# Mutating an antibody Fv against an IstB-like protein

The target was an IstB-like ATP-binding domain-containing protein from Bacillaceae, and the sequence used may represent just one domain. The site was a largely helical surface, rich in charged and polar residues, that included the N-terminus.

Target sequence: MKQVIDTYCESLKLSTIQSEWRTLTKEASKDNTPYHAFLEKLLEMENQARIERSRQTLLKLARLPFRKTLDTFMTLSIFF

Starting Fv: VH: QVQLQQSGAELARPGASVKLSCKASGYTFTKYQMNWVKQRTGQGLEWIGEINTQSGNAYYNEKFKGKATLTADKSSSTAYMQLSSLTSEDSAVYFCTRGWSSTSSDADYLAYWGQGTLVTVSA VL: QAVVTQESALTTSPGETVTLTCRSSTGAVTEDNDPNWVQEKPDHLFTGLIGGTSNRLPGVPARFSGSLIGDKAALTITGAQTEDEAIYFCALDTDPDTVFGGGTKLTVL

The two are predicted to dock like this:
Amino acid sequence: MKQVIDTYCESLKLSTIQSEWRTLTKEASKDNTPYHAFLEKLLEMENQARIERSRQTLLKLARLPFRKTLDTFMTLSIFF
Amino acid sequence: QVQLQQSGAELARPGASVKLSCKASGYTFTKYQMNWVKQRTGQGLEWIGEINTQSGNAYYNEKFKGKATLTADKSSSTAYMQLSSLTSEDSAVYFCTRGWSSTSSDADYLAYWGQGTLVTVSA
Amino acid sequence: QAVVTQESALTTSPGETVTLTCRSSTGAVTEDNDPNWVQEKPDHLFTGLIGGTSNRLPGVPARFSGSLIGDKAALTITGAQTEDEAIYFCALDTDPDTVFGGGTKLTVL
């Protein structure tokens, strides 16, 4: 069932795939995309989004006072 | 309360373009796709396509490729559909309706519809 | 392209149970087609009723239920009311496109 995909994306924290997989599946079907290319695209999108989130977090930490930066870093480390 | 408020009726000449709007309220705009649907007088519904309102990625029914262009403005919570190269076949009422959630497994697909925008194309 | 077929018209009476059906030209309707039911009342007032075969959408009265019956999706109104007079559309995900049926005009006399 298609909704199982959403459930797994939620539990695995694959938020970018969760947002885009329906549209990408339709595009892949229309384009007859090879299965491995489709999988690669999904993983690439999620990886790029994680890299960008890390970059933005580091930029925010660089702008905080030392004490706030340390507290924020410890909180984020628990979840990553 | 979820609401989809569509722009007013359009009167256009053949060959022109129109841009229809659909302003969302009562929910987080970027958490749901937006769908567009065409209804001609006395006829059924045709699905035009969908847009992911967060990414701007759109998918179109092949019949409407080159005819319809879907966009979204996150800052105003508004989805748009531009219809180009209008002909009499484009005269219809056009609806936006909320699509799949981009962030959850809730199955509220097509639960909420706009009031429709009448487009009339006349020579 | 897939063709989605519904009864063009049905007549029922208040208190009766009526079932509307939705079939696909490409084969049996299954859960993977994500059958949806939408109600149209005058003038162009559209409301979602059922999603994902059987899930009642927000605010929809309990007399509306969805199911699969044989090779078709079905919308059942148990105890029809006069305000249920409307046009009912089904929508199927026919991979990749969503396709609407032609609509069933339900008359409640």

Antibody residues are labelled VH or VL and numbered sequentially along each chain, rather than by an antibody numbering scheme. All structures and verdicts on binding here came from computation, not from experiment. Each design was compared with its parent, the best sequence up to that point.

## 1. VH A58W and W100E

VH A58, in CDR-H2, only grazed target T23 and E27, while VH W100, in CDR-H3, rested against target R22. With both mutated, the design scored far below the parent.

No reliable binding pose emerged. Tryptophan offers arginine a broad aromatic face, which glutamate cannot replace despite its complementary charge, but the added bulk at VH 58 could also have been responsible.

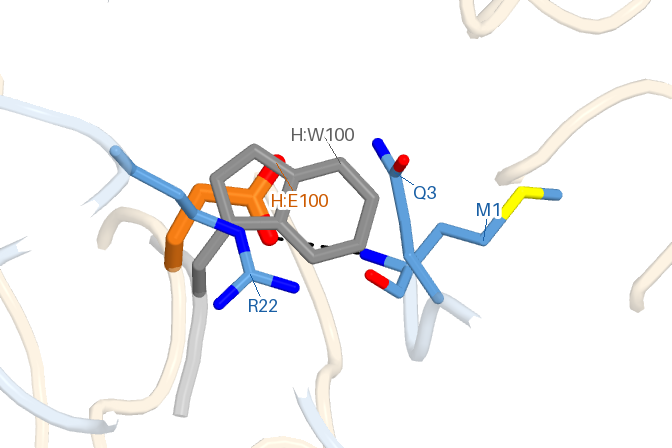
VH W100E near target M1, Q3 and R22, with the old side chain gray, the new one orange and target residues blue. Each close-up shows one of several predicted models, with close polar atoms joined by dashes; the text counts only contacts that most of the models share.

## 2. VH S105Y and VL D93Y

Tyrosine replaced both VH S105, whose backbone hydrogen-bonded to target E10, and VL D93, a CDR-L3 salt-bridge partner of target K2. The modelled interface deteriorated sharply.

The Fv could not be placed with confidence. Losing the charge pair, crowding CDR-H3, or both might explain this.

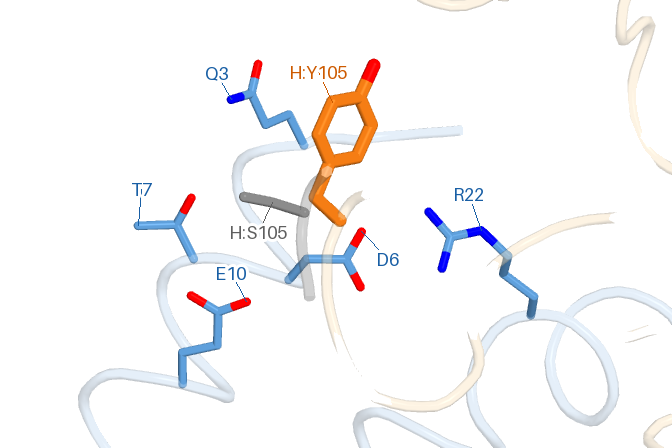
VH S105Y beside target Q3, D6, T7, E10 and R22.

## 3. VH T103H, S104H and S105N

In CDR-H3, the backbones of VH T103 and S105 hydrogen-bonded to target Q18 and E10 respectively, and VH S104 brushed target D6, E10 and Q18. The triple mutant scored below the parent.

Its pose was too uncertain to assign contacts. Backbone hydrogen bonds depend on loop shape, which these larger side chains may have disturbed.

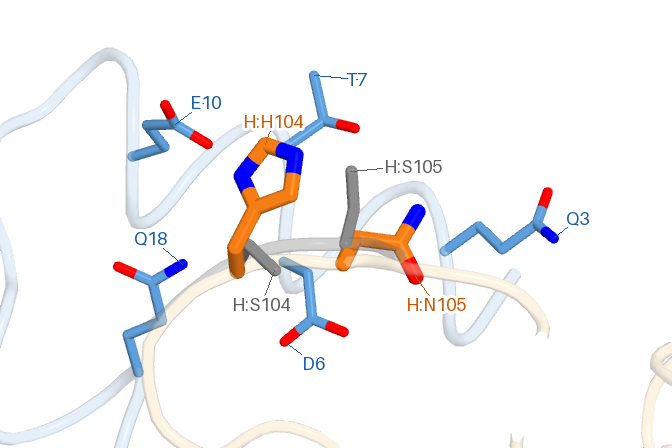
VH S104H and S105N with target Q3, D6, T7, E10 and Q18.

## 4. VL P96D

VL P96, in CDR-L3, lay against target K26. Aspartate here left the modelled interface about level, and the parent was kept.

VL D96 hydrogen-bonded to target S29, and VH E50 to target T23. However, hydrogen bonds from VH N57 to target E20 and VH S102 to target S19 disappeared, so gains and losses may have cancelled.

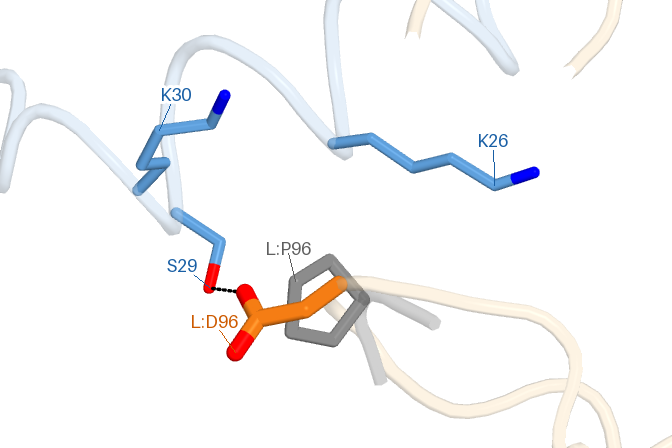
VL P96D near target K26, S29 and K30.

## 5. VH W100E, VH S102T and VL P96F

VH W100 leaned on target R22, VH S102 met target S19 through packing and a backbone-to-backbone hydrogen bond, and VL P96 touched target K26. Mutating all three put the score far below the parent's.

The prediction gave no trustworthy pose. Sharing W100E with design 1 cast suspicion on that mutation, although neither design isolated it.

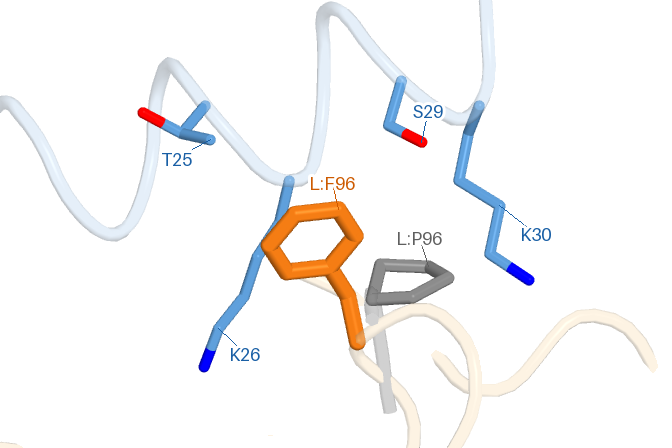
VL P96F alongside target T25, K26, S29 and K30.

## 6. VH Q33Y and N57R

VH Q33, in CDR-H1, hydrogen-bonded to target T23, and VH N57, in CDR-H2, to target E20. With tyrosine and arginine in their places, the modelled interface improved greatly, and this design became the parent.

VH Y33 covered target T23 and hydrogen-bonded to the backbone of target S19. VH R57 formed a salt bridge with target E20 and lay along target T23 and L24, despite the like charge of target K41 nearby. Both residues combined a polar bond with packing, a plausible source of the gain, though their shares could not be separated.

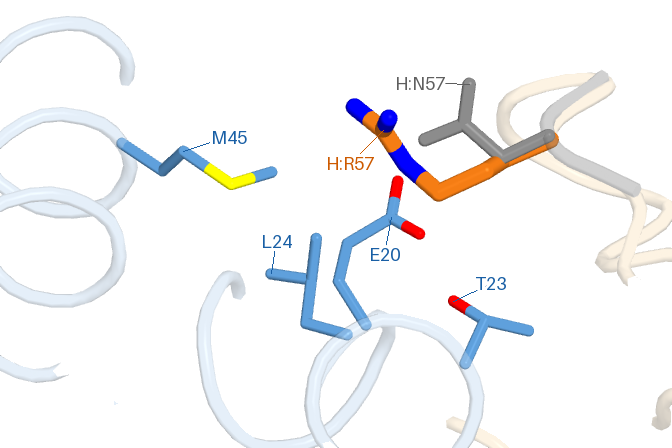
VH N57R among target E20, T23, L24 and M45.

## 7. VL D34E

VL D34, in CDR-L1, had formed a salt bridge with target K2 at the start but only skimmed it in the new parent. The glutamate variant scored above that parent and replaced it.

VL E34 nestled against target K2 and formed salt bridges with both K2 and R22. One extra methylene probably brought the same charge within reach of these basic residues, outweighing small losses in VH contacts.

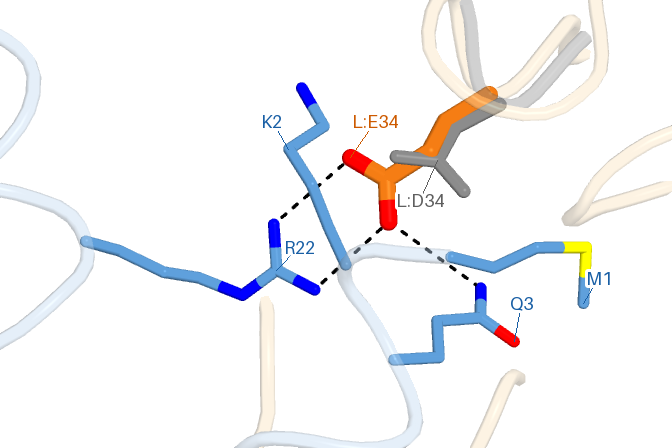
VL D34E with target M1, K2, Q3 and R22.

## 8. VL T98W

VL T98, in CDR-L3, had no consistent contact with the target. When it became tryptophan, the modelled interface deteriorated.

The ring made only glancing contact with target K26, while VL E34 lost its salt bridge to target K2. The bulk may have unsettled neighbouring residues while contributing little itself.

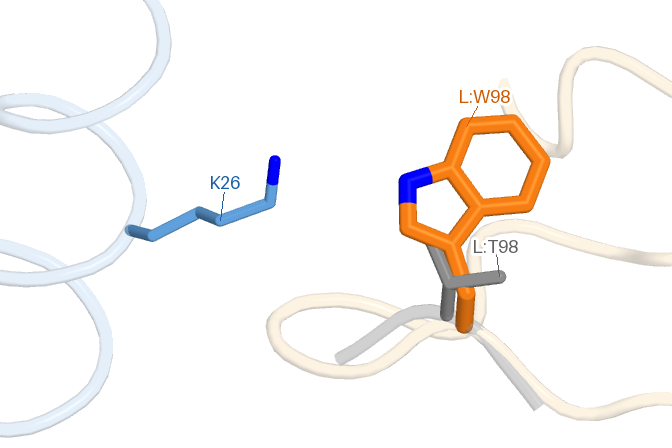
VL T98W near target K26.

## 9. VH R57N, VL D32M and VL D95S

VH R57 paired with target E20 and touched target L24. VL D32, in CDR-L1, packed and hydrogen-bonded with target K2, and VL D95, in CDR-L3, hydrogen-bonded to target S29. Their joint replacement scored far below the parent.

VH N57 offered only a hydrogen bond to target E20, and VL S95 scarcely reached target S29. VL M32 contacted target M1 and K2, keeping its backbone hydrogen bond. The lost salt bridge was a likely contributor, but two VL acids had also gone.

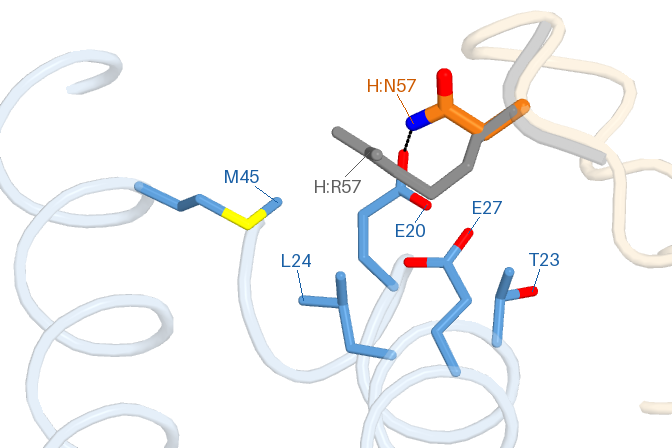
VH R57N facing target E20, T23, L24, E27 and M45.

## 10. VH R57K and W100I

Lysine replaced VH R57, the partner of target E20 and L24, and isoleucine replaced VH W100, next to target R22. A large deterioration of the modelled interface followed.

VH K57 touched target T23 and paired with target E27 instead of E20, so conserving charge did not conserve the interaction. VH I100 still met target R22, but without an aromatic face. Either change could have been costly.

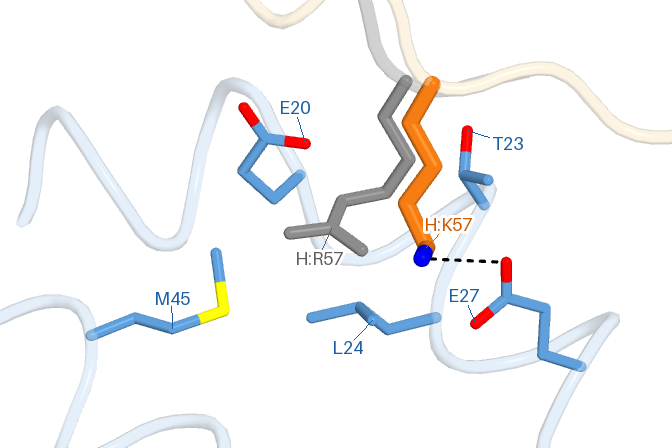
VH R57K amid target E20, T23, L24, E27 and M45.

## 11. VL D93Q and P96W

VL D93 formed a salt bridge with target K2, and VL P96 sat against target K26. This pair of mutations scored well below the parent, a large drop.

VL Q93 made no lasting target contact. VL W96 spread over target T25 and K26, with a backbone hydrogen bond to the latter, while VH E50 lost its packing against both T23 and K26 of the target. The new surface apparently did not make up for the missing charge pair and disturbed packing.

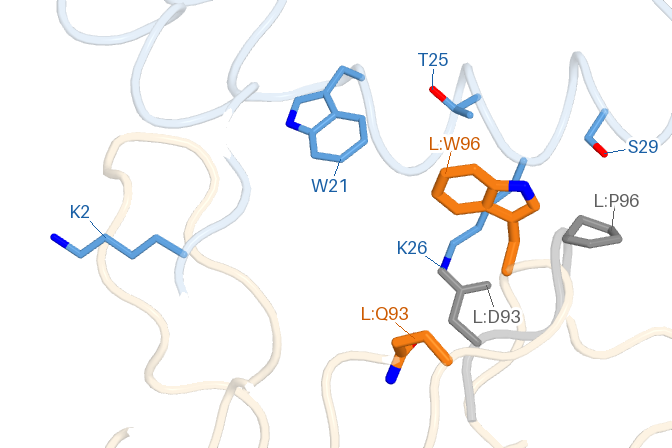
VL P96W and D93Q with target K2, W21, T25, K26 and S29.

## 12. VH S55N and VL D32E

VH S55, in CDR-H2, hydrogen-bonded to target E20, while VL D32 engaged target K2 through packing and hydrogen bonds. The double mutant scored about the same as the parent, which stayed in place.

VH N55 still bonded to target E20, and VL E32 kept the packing and its own backbone bond to target K2. These conservative swaps seemed to do much the same jobs.

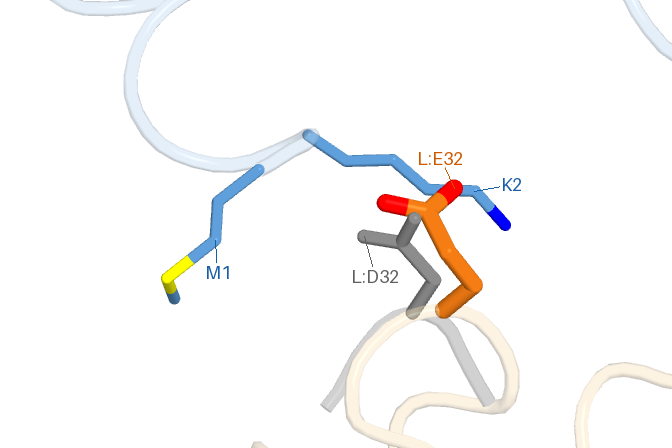
VL D32E beside target M1 and K2.

## 13. VL D95E

VL D95 hydrogen-bonded to target S29. Lengthening it to glutamate neither clearly improved nor worsened the modelled interface, and the mutation was not carried forward.

VL E95 switched to a salt bridge with target K2, and VH Y59 lost its packing on target K30. Since VL E34 and D93 already paired with K2, another acid may have added little.

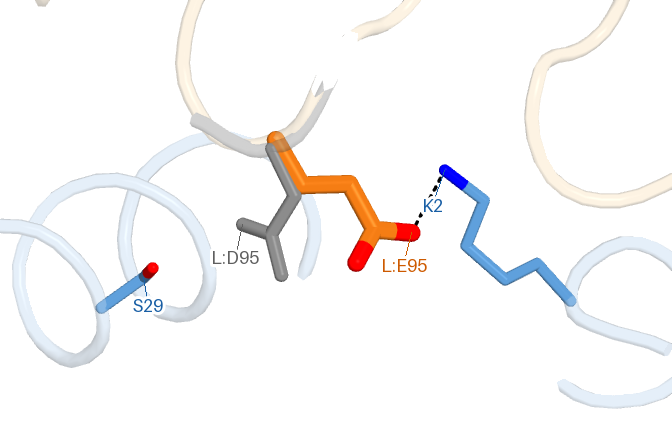
VL D95E with target K2 and S29.

## 14. VH A58T, S105A and A107Y

VH A58 grazed target E27, VH S105 bonded through its backbone to target E10, and VH A107, in CDR-H3, had no regular partner. Together the mutations improved the modelled interface, giving a new parent.

VH A105 kept the backbone bond and tucked against target D6, VH Y107 reached target Q3, and VH T58 remained peripheral. Framework residue VH W47 also met target K26, and VH R57 regained target T23. Broader packing probably helped, although no single mutation could be credited.

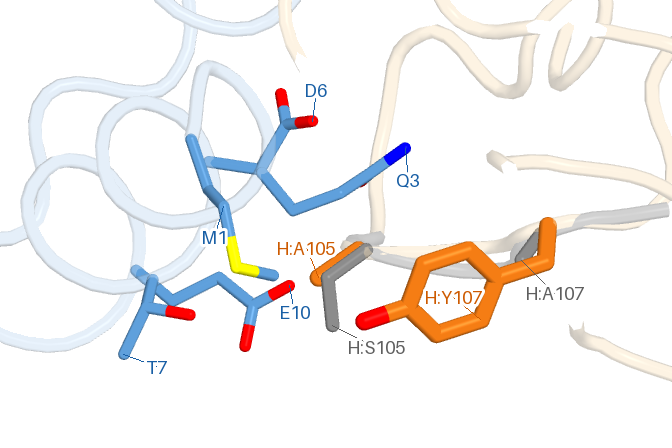
VH S105A and A107Y near target M1, Q3, D6, T7 and E10.

## 15. VH A105K and VL D95Y

VH A105 touched target D6 and held the backbone bond to target E10, while VL D95 hydrogen-bonded to target S29. With lysine and tyrosine substituted, the design scored below the parent.

VH K105 kept those contacts and added target Q3 and T7. VL Y95 lay against target T25 and S29, bonding to the T25 backbone. VH W47 lost target K26, but overall the contacts did not explain the decline.

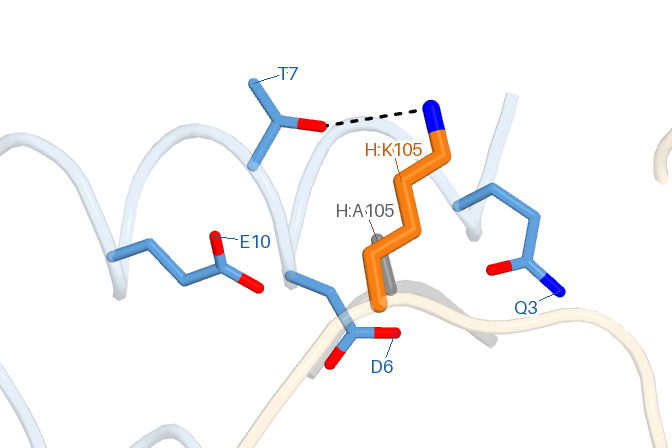
VH A105K with target Q3, D6, T7 and E10.

## 16. VL T98W

VL T98 still had no stable target contact in this parent. On substitution with tryptophan, the modelled interface deteriorated, as in design 8.

VL W98 found no steady partner, and the contacts of VH W47 with target K26 and VL D95 with target S29 vanished. Indirect disruption again seemed likely.

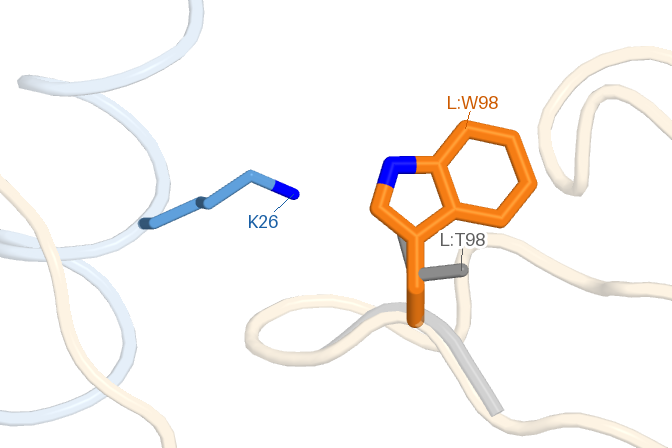
VL T98W in the vicinity of target K26.

## What the predictions favor for this target

Design 14 was the best overall, scoring far above the start with a confidently predicted interface. It carried VH Q33Y, N57R, A58T, S105A and A107Y, plus VL D34E.

Final Fv: VH: QVQLQQSGAELARPGASVKLSCKASGYTFTKYYMNWVKQRTGQGLEWIGEINTQSGRTYYNEKFKGKATLTADKSSSTAYMQLSSLTSEDSAVYFCTRGWSSTSADYDYLAYWGQGTLVTVSA VL: QAVVTQESALTTSPGETVTLTCRSSTGAVTEDNEPNWVQEKPDHLFTGLIGGTSNRLPGVPARFSGSLIGDKAALTITGAQTEDEAIYFCALDTDPDTVFGGGTKLTVL

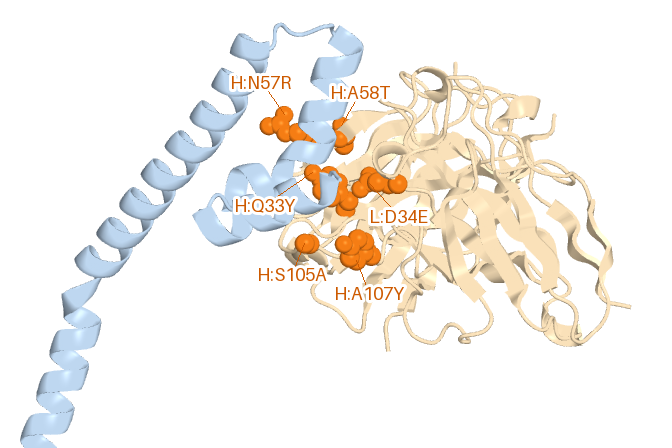
The final complex, with the target pale blue, the Fv pale orange and side chains that differ from the start shown as orange spheres.

Around target S19, E20, T23 and L24, the predictions favored side chains that both pack and make polar bonds: tyrosine at VH 33 and arginine at VH 57, supported by hydrogen bonds from VH N52 and S55. Target K2 and R22 suited acidic partners, with glutamate at VL 34 reaching both and VL D93 pairing with K2. Target K26 was held by VH E50, W47 and Y59 together with VL P96.

In CDR-H3, the favored arrangement kept tryptophan at VH 100 against target R22 and backbone bonds to target S19, Q18 and E10, with a small residue at VH 105 and tyrosine at VH 107 against target Q3.

The clearest change to avoid was tryptophan at VL 98, which scored below two different parents on its own. Designs that replaced VH R57, VH W100 or VL D93, or put aromatics at VL 96, also fared poorly in the models, though always with other mutations present.